Nanobody design against a Bacteroidota helix-turn-helix protein

The target is a helix-turn-helix protein from Bacteroidota: MTNKKQINRLKIVLVEQNRTNKWLAEQLGKNITTVSRWCTNETQPAIETMIEIAGILKVDVRELLVSTKQENK

The starting nanobody, numbered sequentially along its chain rather than by an antibody scheme, was: QVQLQESGGGLVQAGGSLRLSCAASAATSSIKDMGWYRQAPGKERAAAAAALSNGETYAADSVKGRFTISRDNAKNTVYLQMNSLKPEDTAVYYCAANDNAYGDFDYWGQGTQVTVSS

Co-folded model of the target and the binder:
């Protein structure tokens, strides 16, 4: 019904890193529905949680956010 | 419940193009996300491209600018246009889908071989 603004890229990063929502939930000790809600952008992880997720996935935390940088000309 | 049928694989010379198709056979299912995964010899299966239900698409860095994913939602069909193929693109390509948006992929095709000769 309401379009959710895409703020995080968690689902895309999980796909890129060949990991599942279930796997990440297990790594964090969280319910899979919590991770799924992050992936839909229904809720956002706290910044500290994003840092933890980035560590688990071995990516830069900036990869978990939609870029706000304008493209260079 | 959902069956995925890939087609379009084959042998092609480096620099060539192929177009993969995957039709979902699901009379009562609501397909949400679809994507293409590939598994090269000696490697783990990894995502090449995905088309999410919100219209957002993903392409792996190794294929950006060369592969384009598209969907025909009326036919529950996803396509992967592969241009400028390289020998390292040689892999079995699998169609994947789910019926729960942004969930894990639960449905997988049999795979189609793509071989790129140098």
């Amino acid at each position: 019904m309401t379009n959710k603004k895409q703020i995080n890229r968690l689902k895309i990063v999980l796909v890129e890193q060949n990991r599942t929502n279930k796997w990440l939930a297990e790594q964090l000790g969280k319910n899979i529905t919590t991770v799924s809600r992050w992936c839909t952008n229904e809720t956002q992880p706290a910044i500290e949680t994003m840092i933890e997720i980035a560590g688990i996935l071995k990516v830069d935390v900036r990869e978990l956010l939609v870029s706000t940088k304008q493209e260079n000309k | 419940q959902v069956q995925l049928q890939e087609s379009g694989g084959g042998l092609v010379q480096a620099g060539g193009s192929l177009r993969l198709s995957c039709a979902a056979s699901a009379a009562t299912s609501s397909i949400k996300d679809m994507g293409w995964y590939r598994q090269a010899p000696g490697k783990e299966r990894a995502a090449a491209a995905a088309a999410l239900s919100n219209g957002e698409t993903y392409a792996a860095d190794s294929v950006k600018g060369r592969f384009t994913i598209s969907r025909d939602n009326a036919k529950n069909t996803v396509y992967l246009q592969m241009n400028s193929l390289k020998p390292e693109d040689t892999a079995v390509y699998y169609c994947a889908a789910n019926d729960n948006a942004y969930g894990d992929f639960d449905y997988w095709g049999q795979g189609t071989q793509v071989t790129v000769s140098s």

All structures and binding effects here were predicted by computer, not measured.

1. The first mutant combined Tyr58Gln in the binder's CDR2 with Gly103Ile in CDR3. Tyr58 had rested against the target's Ile12, Val15 and Glu16, while the backbone of Gly103 hydrogen-bonded to target Lys11. The pair was expected to weaken binding greatly, and no reliable complex emerged. Glutamine may have covered the hydrophobic patch poorly, or isoleucine may have crowded a close backbone approach.

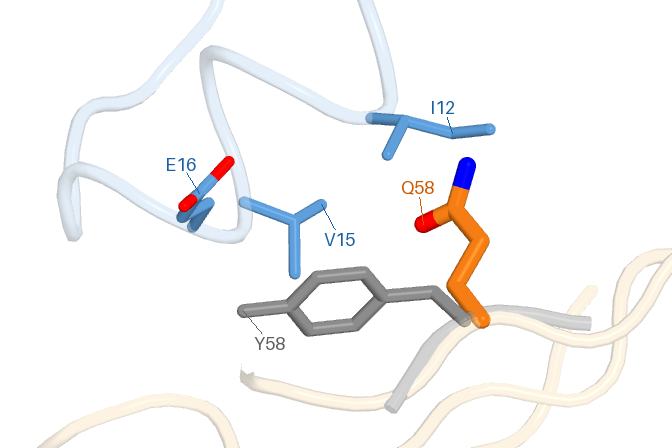
Tyr58Gln, overlaid on the earlier pose near Ile12, Val15 and Glu16, with the old side chain gray, the new one orange and target residues blue. Each close-up shows one of several predicted models, with close polar atoms joined by dashes; only those that persist from model to model count as bonds in the text.

2. Leu52Phe enlarged a CDR2 residue that only grazed the target's Ile12. The result was a predicted affinity gain, making this mutant the current lead. Phe52 lay against target Lys11, Ile12 and Val15, so the broader ring probably reached nonpolar surface that leucine had left uncovered in this design.

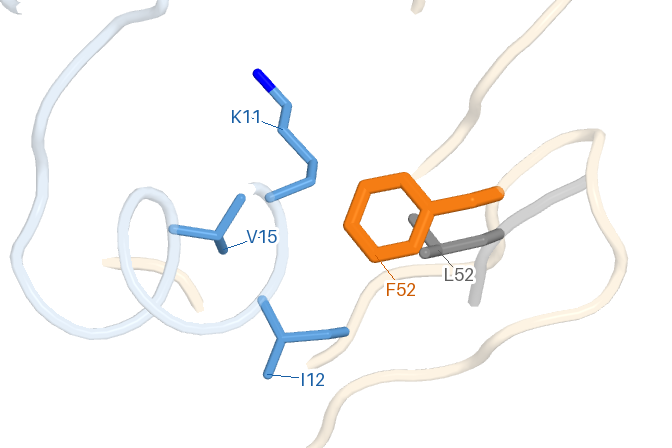
Leu52Phe beside the target's Lys11, Ile12 and Val15.

3. Tyr58Trp was paired with Asp104Asn. Tyr58 covered target Ile12, Val15 and Glu16. Asp104, in CDR3, formed a salt bridge with target Lys11, sat against Thr20 and Asn21, and hydrogen-bonded to the backbone of Asn21 and Lys22. This binder fell far below the current lead in predicted binding and could not be placed with confidence. Asparagine lacks the charge for a salt bridge, though the bulkier tryptophan could also have contributed.

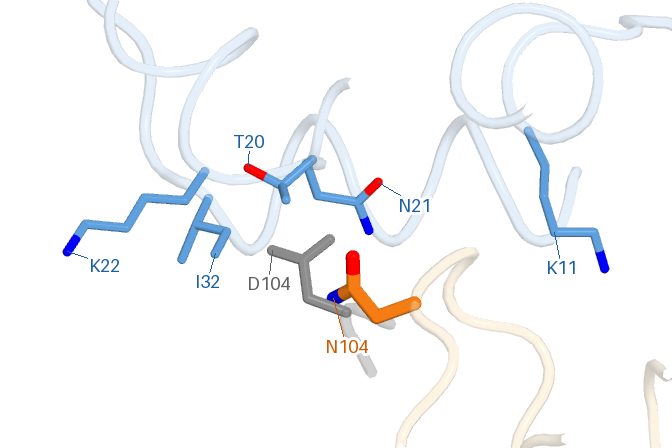
Asp104Asn with target Lys11, Thr20, Asn21 and Lys22.

4. Phe52Asp and Glu56Leu both altered CDR2, where Phe52 touched target Lys11, Ile12 and Val15, and Glu56 touched Gln6 and Ile12. Together they were expected to weaken binding. Neither new residue kept a stable contact. A short, charged aspartate is a poor cover for hydrophobic side chains, which was a plausible cause, although the leucine's share remained unknown.

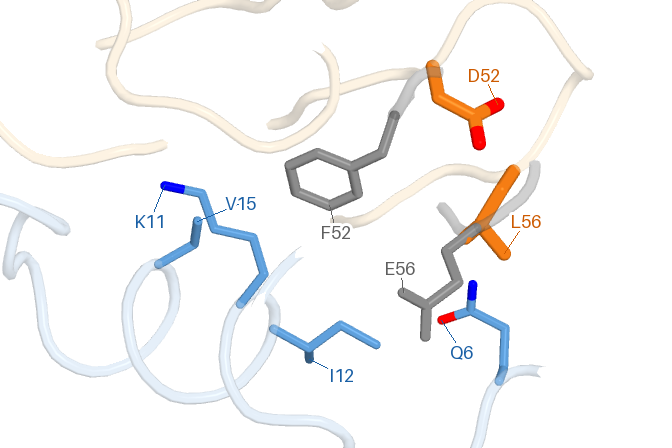
Phe52Asp and Glu56Leu near target Gln6, Lys11, Ile12 and Val15.

5. Asn54Arg and Tyr58Arg replaced a CDR2 hydrogen bond partner of target Gln6 and the ring over Ile12, Val15 and Glu16. A large affinity loss was predicted. Arg54 bonded to the backbone of target Thr40 instead, and Arg58 retained only Ile12. Reduced coverage of the helix may have mattered, as may added positive charge near a target segment rich in lysine and arginine.

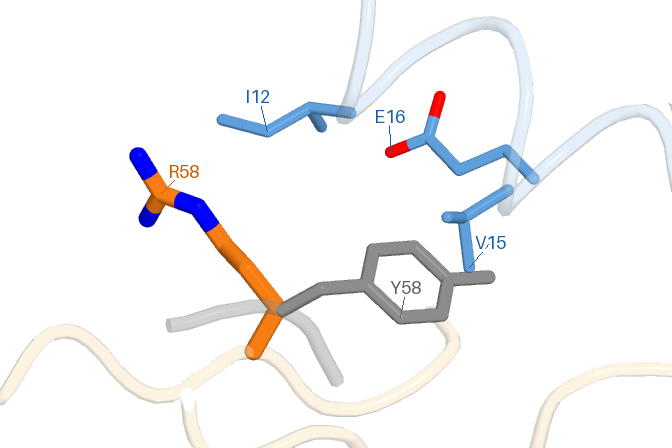
Tyr58Arg facing the target's Ile12, Val15 and Glu16.

6. Glu56Gln removed the charge from a binder side chain lying against target Gln6 and Ile12. This mutant outperformed the current lead in predicted binding and took its place. Gln56 kept those contacts and added a hydrogen bond to the backbone of target Asn8. The binder's Asn54 also gained a backbone hydrogen bond to Gln6, although Phe52 lost Ile12. Unlike a carboxylate, an amide can donate a hydrogen bond, which probably suited this target loop while preserving the side chain's reach.

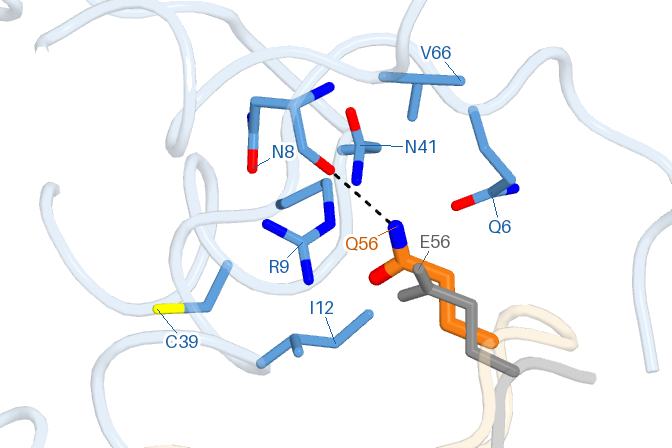
Glu56Gln among target residues including Gln6, Asn8 and Ile12.

7. Tyr102Phe and Asp104Asn came together in CDR3. Tyr102 touched target Ile32 and Thr33 and made a backbone hydrogen bond to Asn21, while Asp104 engaged Lys11 and Thr20 through Lys22. The replacements were expected to weaken binding sharply. Phe102 kept only Thr33, Asn104 kept only Thr20, and framework Glu44 lost its hydrogen bond to target Asn18. New contacts from binder Phe52 to Ile12 and from Asn54 to the Cys39 backbone did not appear to compensate. Losing the carboxylate was a likely cause, but the missing tyrosine hydroxyl was not tested separately.

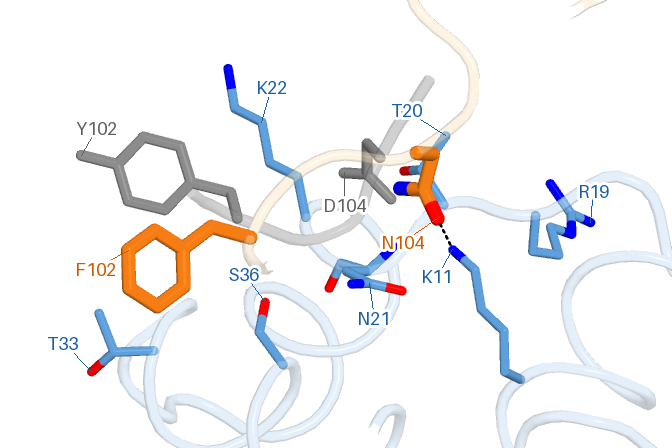
Tyr102Phe and Asp104Asn with target Lys11, Thr20, Asn21, Lys22 and Thr33.

8. Gly55Asn changed a CDR2 residue with no lasting target contact, and Asp104Gln changed the salt bridge partner of target Lys11. Predicted affinity dropped steeply, with no dependable binding geometry. Another neutral amide at 104 fitted the idea that the charge mattered, though replacing glycine could also have strained the CDR2 turn.

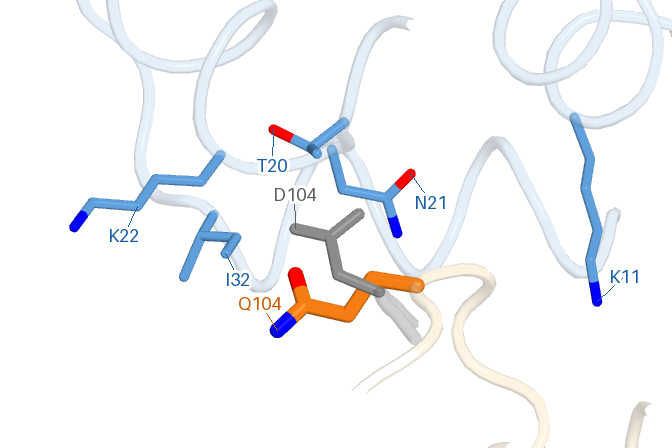
Asp104Gln near target Lys11, Thr20, Asn21 and Lys22.

9. Phe52Glu was combined with Asn54His. Phe52 leaned on target Lys11 and Val15, while Asn54 hydrogen-bonded through its backbone to Gln6, touched Thr40 and bonded to that residue's backbone. The mutant badly underperformed the current lead in predicted binding, and its placement was uncertain. An acid at 52 may again have mismatched the nonpolar surface, or histidine may have fitted poorly in asparagine's space.

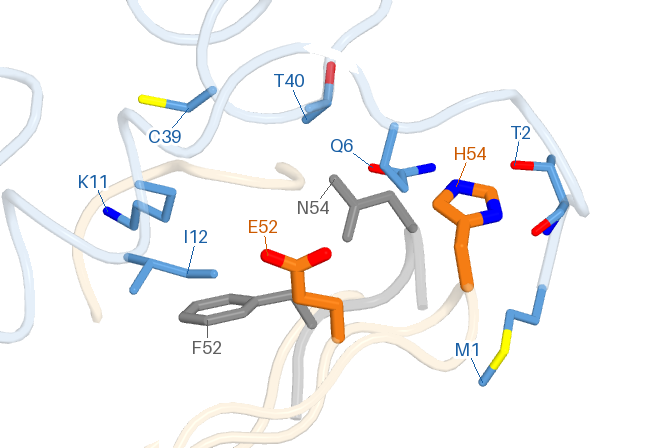
Phe52Glu and Asn54His, superimposed on the earlier pose near target Gln6, Lys11, Ile12 and Thr40.

10. Phe52Gln and Tyr58Glu replaced the binder rings that touched target Lys11 and Val15, and Val15 and Glu16, respectively. They were expected to weaken binding severely, and no convincing complex was found. Polar side chains at both positions presumably left Val15 poorly covered, and Glu58 may also have repelled the target's Glu16.

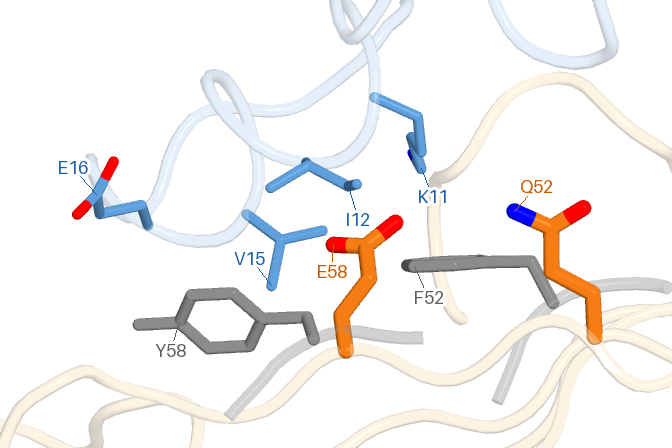
Phe52Gln and Tyr58Glu, laid onto the earlier pose by target Lys11, Ile12, Val15 and Glu16.

11. Asp104His, on its own, changed the residue that paired with target Lys11 and bonded to the Asn21 and Lys22 backbone. It gave a large predicted affinity loss. His104 touched only Thr20. Binder Tyr102 lost its bond to Asn21 and its contact with Thr33, and Glu44 lost Asn18. The binder's Asp33 picked up a salt bridge to Lys11, so merely pairing that lysine seemed insufficient. Asp104 probably also held CDR3 in place through the target's backbone.

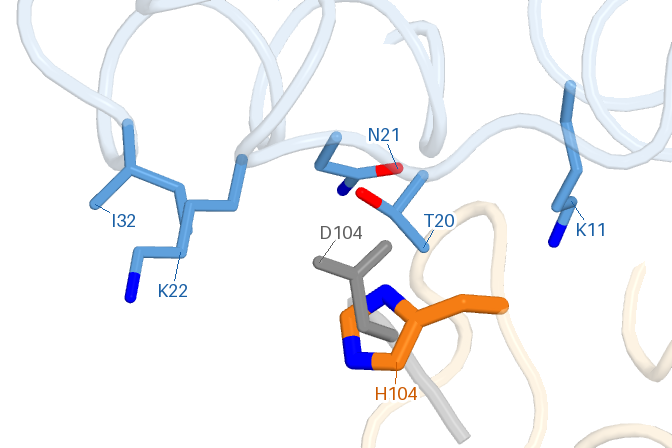
Asp104His alongside target Lys11, Thr20, Asn21 and Lys22.

12. Phe52Arg came with Asn100Ile in CDR3. Phe52 contacted target Lys11 and Val15, whereas Asn100 just brushed Ser36 and Thr40. This binder was predicted to bind far less well than the current lead and had no trustworthy pose. Arginine would put positive charge beside Lys11, a plausible penalty, but an effect of isoleucine on CDR3 could not be excluded.

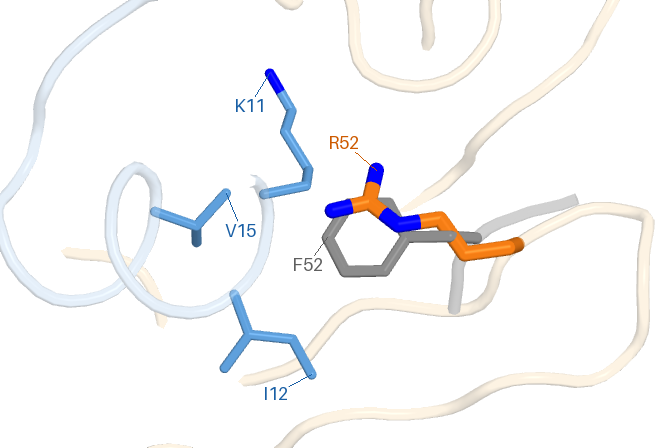
Phe52Arg, overlaid on the earlier pose next to target Lys11, Ile12 and Val15.

13. Ala101Tyr put a ring at a CDR3 position that had no consistent contact with the target. It was expected to leave binding about as it was, and the current lead stayed. Tyr101 only skimmed target Ser36, suggesting that there was room for the ring but little for it to bury.

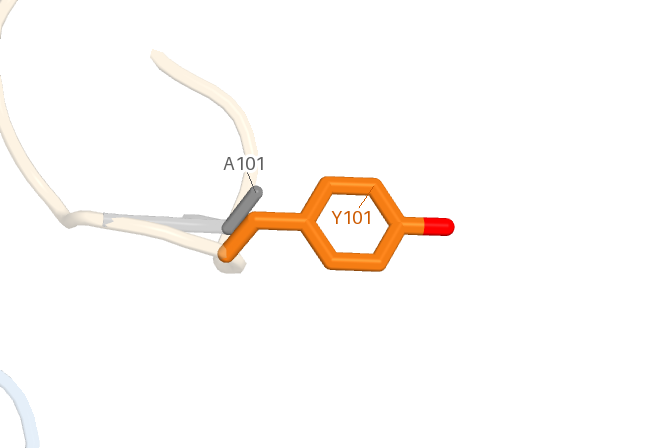
Ala101Tyr, with no target residue close enough to draw.

14. Ser53Arg and Tyr58Arg altered a CDR2 serine in marginal contact with target Thr2 and the tyrosine resting on Val15 and Glu16. The prediction was a large affinity loss, without a well-defined complex. As in mutant 5, lost aromatic packing and extra positive charge near the target's basic N-terminal region were both possible causes.

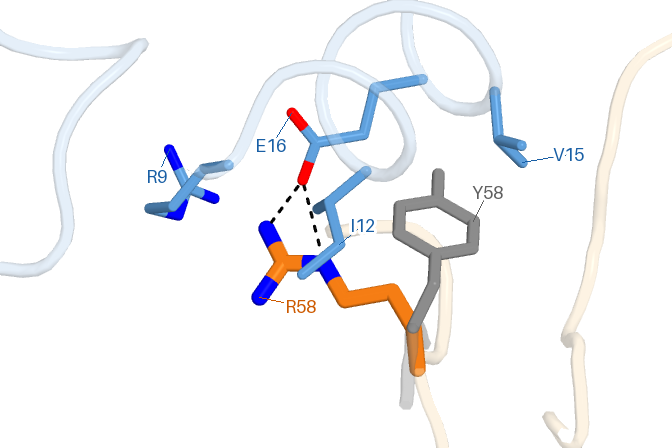
Tyr58Arg with the target's Arg9, Ile12, Val15 and Glu16.

15. Asp104Glu lengthened the binder's link to target Lys11, Thr20, Asn21 and Lys22 by a methylene while keeping its charge. This mutant trailed the current lead by a wide margin in predicted binding. Glu104 still touched Thr20 and bonded to the Asn21 backbone, but the salt bridge and the Lys22 bond were gone, and binder Tyr102 lost Ile32 and Thr33. The site therefore seemed to need a carboxylate at aspartate's particular reach, which none of the other replacements at 104 supplied either.

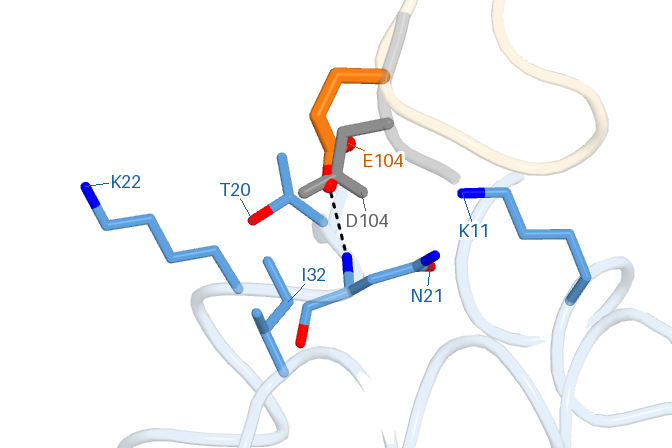
Asp104Glu near the target's Lys11, Thr20, Asn21 and Lys22.

16. Phe52Leu restored the starting residue, this time together with Ala101Tyr. Phe52 had been touching target Lys11 and Val15, and Ala101 had no persistent contact. The pair was expected to improve binding and became the current lead. Leu52 nestled against Lys11 and Ile12, Tyr101 lightly touched Thr33 and Ser36, and binder Asn54 gained a hydrogen bond to the target's Lys5 backbone. Since Ala101Tyr alone had changed little, the gain probably came from leucine or from the combination. Phenylalanine had been favored in mutant 2, so the preferred hydrophobic shape at 52 apparently depended on the rest of the binder, which now included Gln56 and Tyr101.

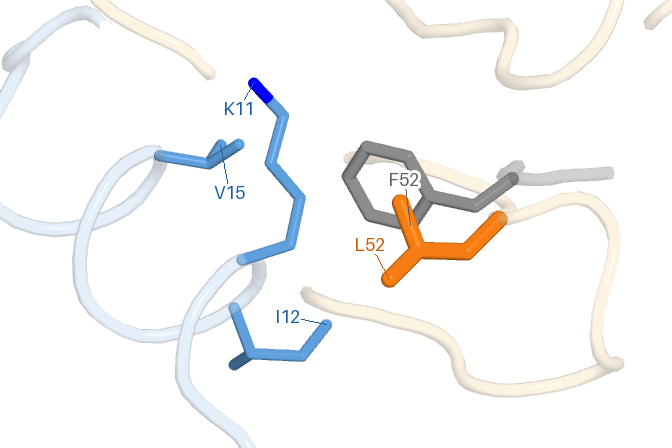
Phe52Leu against target Lys11, Ile12 and Val15.

17. Asn54Ser and Gln56Asn shortened two CDR2 side chains. Asn54 touched target Lys4, bonded to the Lys5 backbone and used its own backbone to bond to Gln6. Gln56 lay against Gln6 and Ile12 and bonded to the Asn8 backbone. Predicted affinity fell heavily. Ser54 made no stable contact, and Asn56 touched and hydrogen-bonded to Gln6 but lost Asn8 and Ile12. One or both probably lacked the reach to hold the target's N-terminal loop.

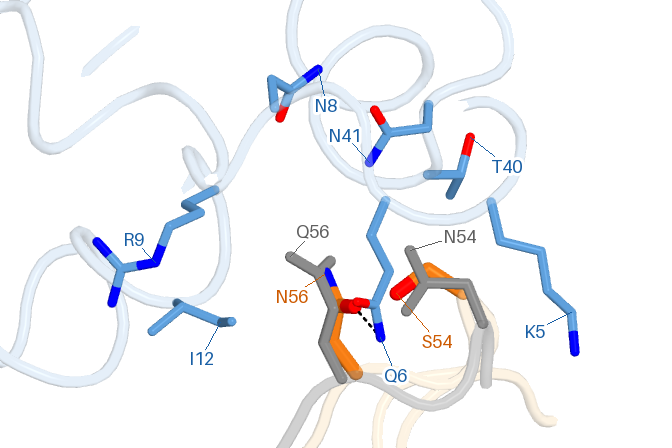
Asn54Ser and Gln56Asn near target Lys5, Gln6, Asn8 and Ile12.

18. Tyr101Gly removed a CDR3 side chain that made only glancing contact with target Thr33 and Ser36. The mutant greatly underperformed the current lead in predicted binding. Gly101 just grazed Thr40, while in CDR2, Asn54 lost its bonds to target Lys5 and Gln6, and Gln56 lost Gln6. The ring's slight contacts did not explain so large a change. Since alanine had been tolerated earlier, glycine may have made CDR3 too flexible and shifted the whole binder.

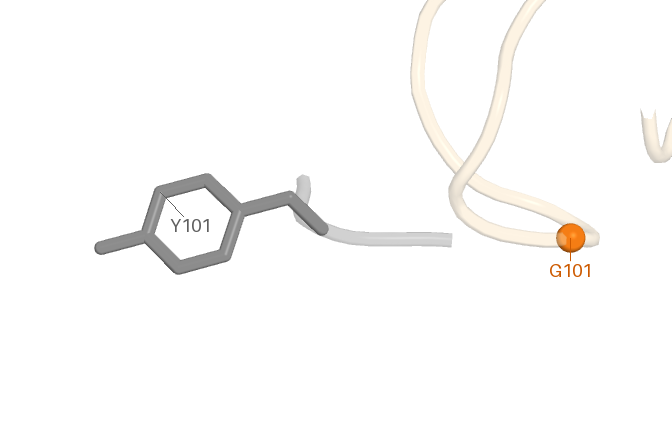
Tyr101Gly, with the previous binder laid onto the new pose and no target residue near enough to draw.

19. Ser29Val changed a CDR1 residue that had no regular contact with the target. It was expected to leave binding essentially unchanged, and it was not carried forward. Val29 also stayed clear of the target, so its added hydrophobic surface presumably had nothing to meet.

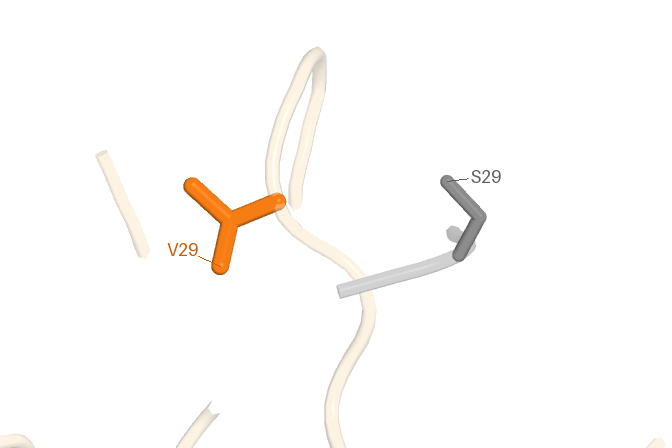
Ser29Val, with the previous binder superimposed on the new pose and no target residue within drawing range.

The best design overall was mutant 16, which had a confidently modelled interface and was predicted to bind far better than the start. With position 52 back at leucine, it differed only by Glu56Gln and Ala101Tyr: QVQLQESGGGLVQAGGSLRLSCAASAATSSIKDMGWYRQAPGKERAAAAAALSNGQTYAADSVKGRFTISRDNAKNTVYLQMNSLKPEDTAVYYCAANDNYYGDFDYWGQGTQVTVSS

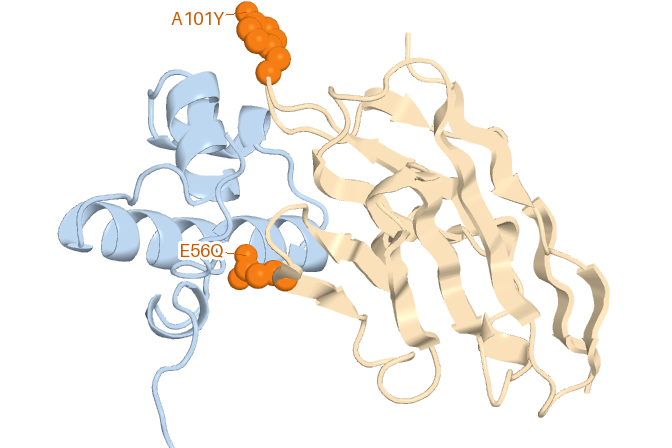
The whole final complex, with the target pale blue, the binder pale orange and the side chains that differ from the start as orange spheres.

For this target, the predictions favored a CDR3 anchored by Asp104, paired with target Lys11 and bonded to the backbone of Asn21 and Lys22. Even the conservative glutamate was strongly disfavored. Beside it, binder Tyr102 and Gly103 made backbone hydrogen bonds to the same region, with Tyr102 also touching target Ile32. Position 101 accepted alanine or tyrosine in the designs tried, but not glycine.

In CDR2, the predictions favored a hydrophobic residue at 52, leucine or phenylalanine depending on context, and Tyr58 over the target's Ile12, Val15 and Glu16. Amides suited the target's N-terminal loop, with Asn54 at Lys4 through Gln6 and Gln56 reaching the Asn8 backbone. Framework Glu44 and Arg45 added hydrogen bonds to target Asn18, though neither was varied.

The predictions argued against charged or polar residues at 52, shorter side chains at 54 and 56, extra arginines in CDR2, and replacing Tyr58. Those changes were only tried in pairs, so they were less certain lessons than keeping aspartate at 104 and avoiding glycine at 101.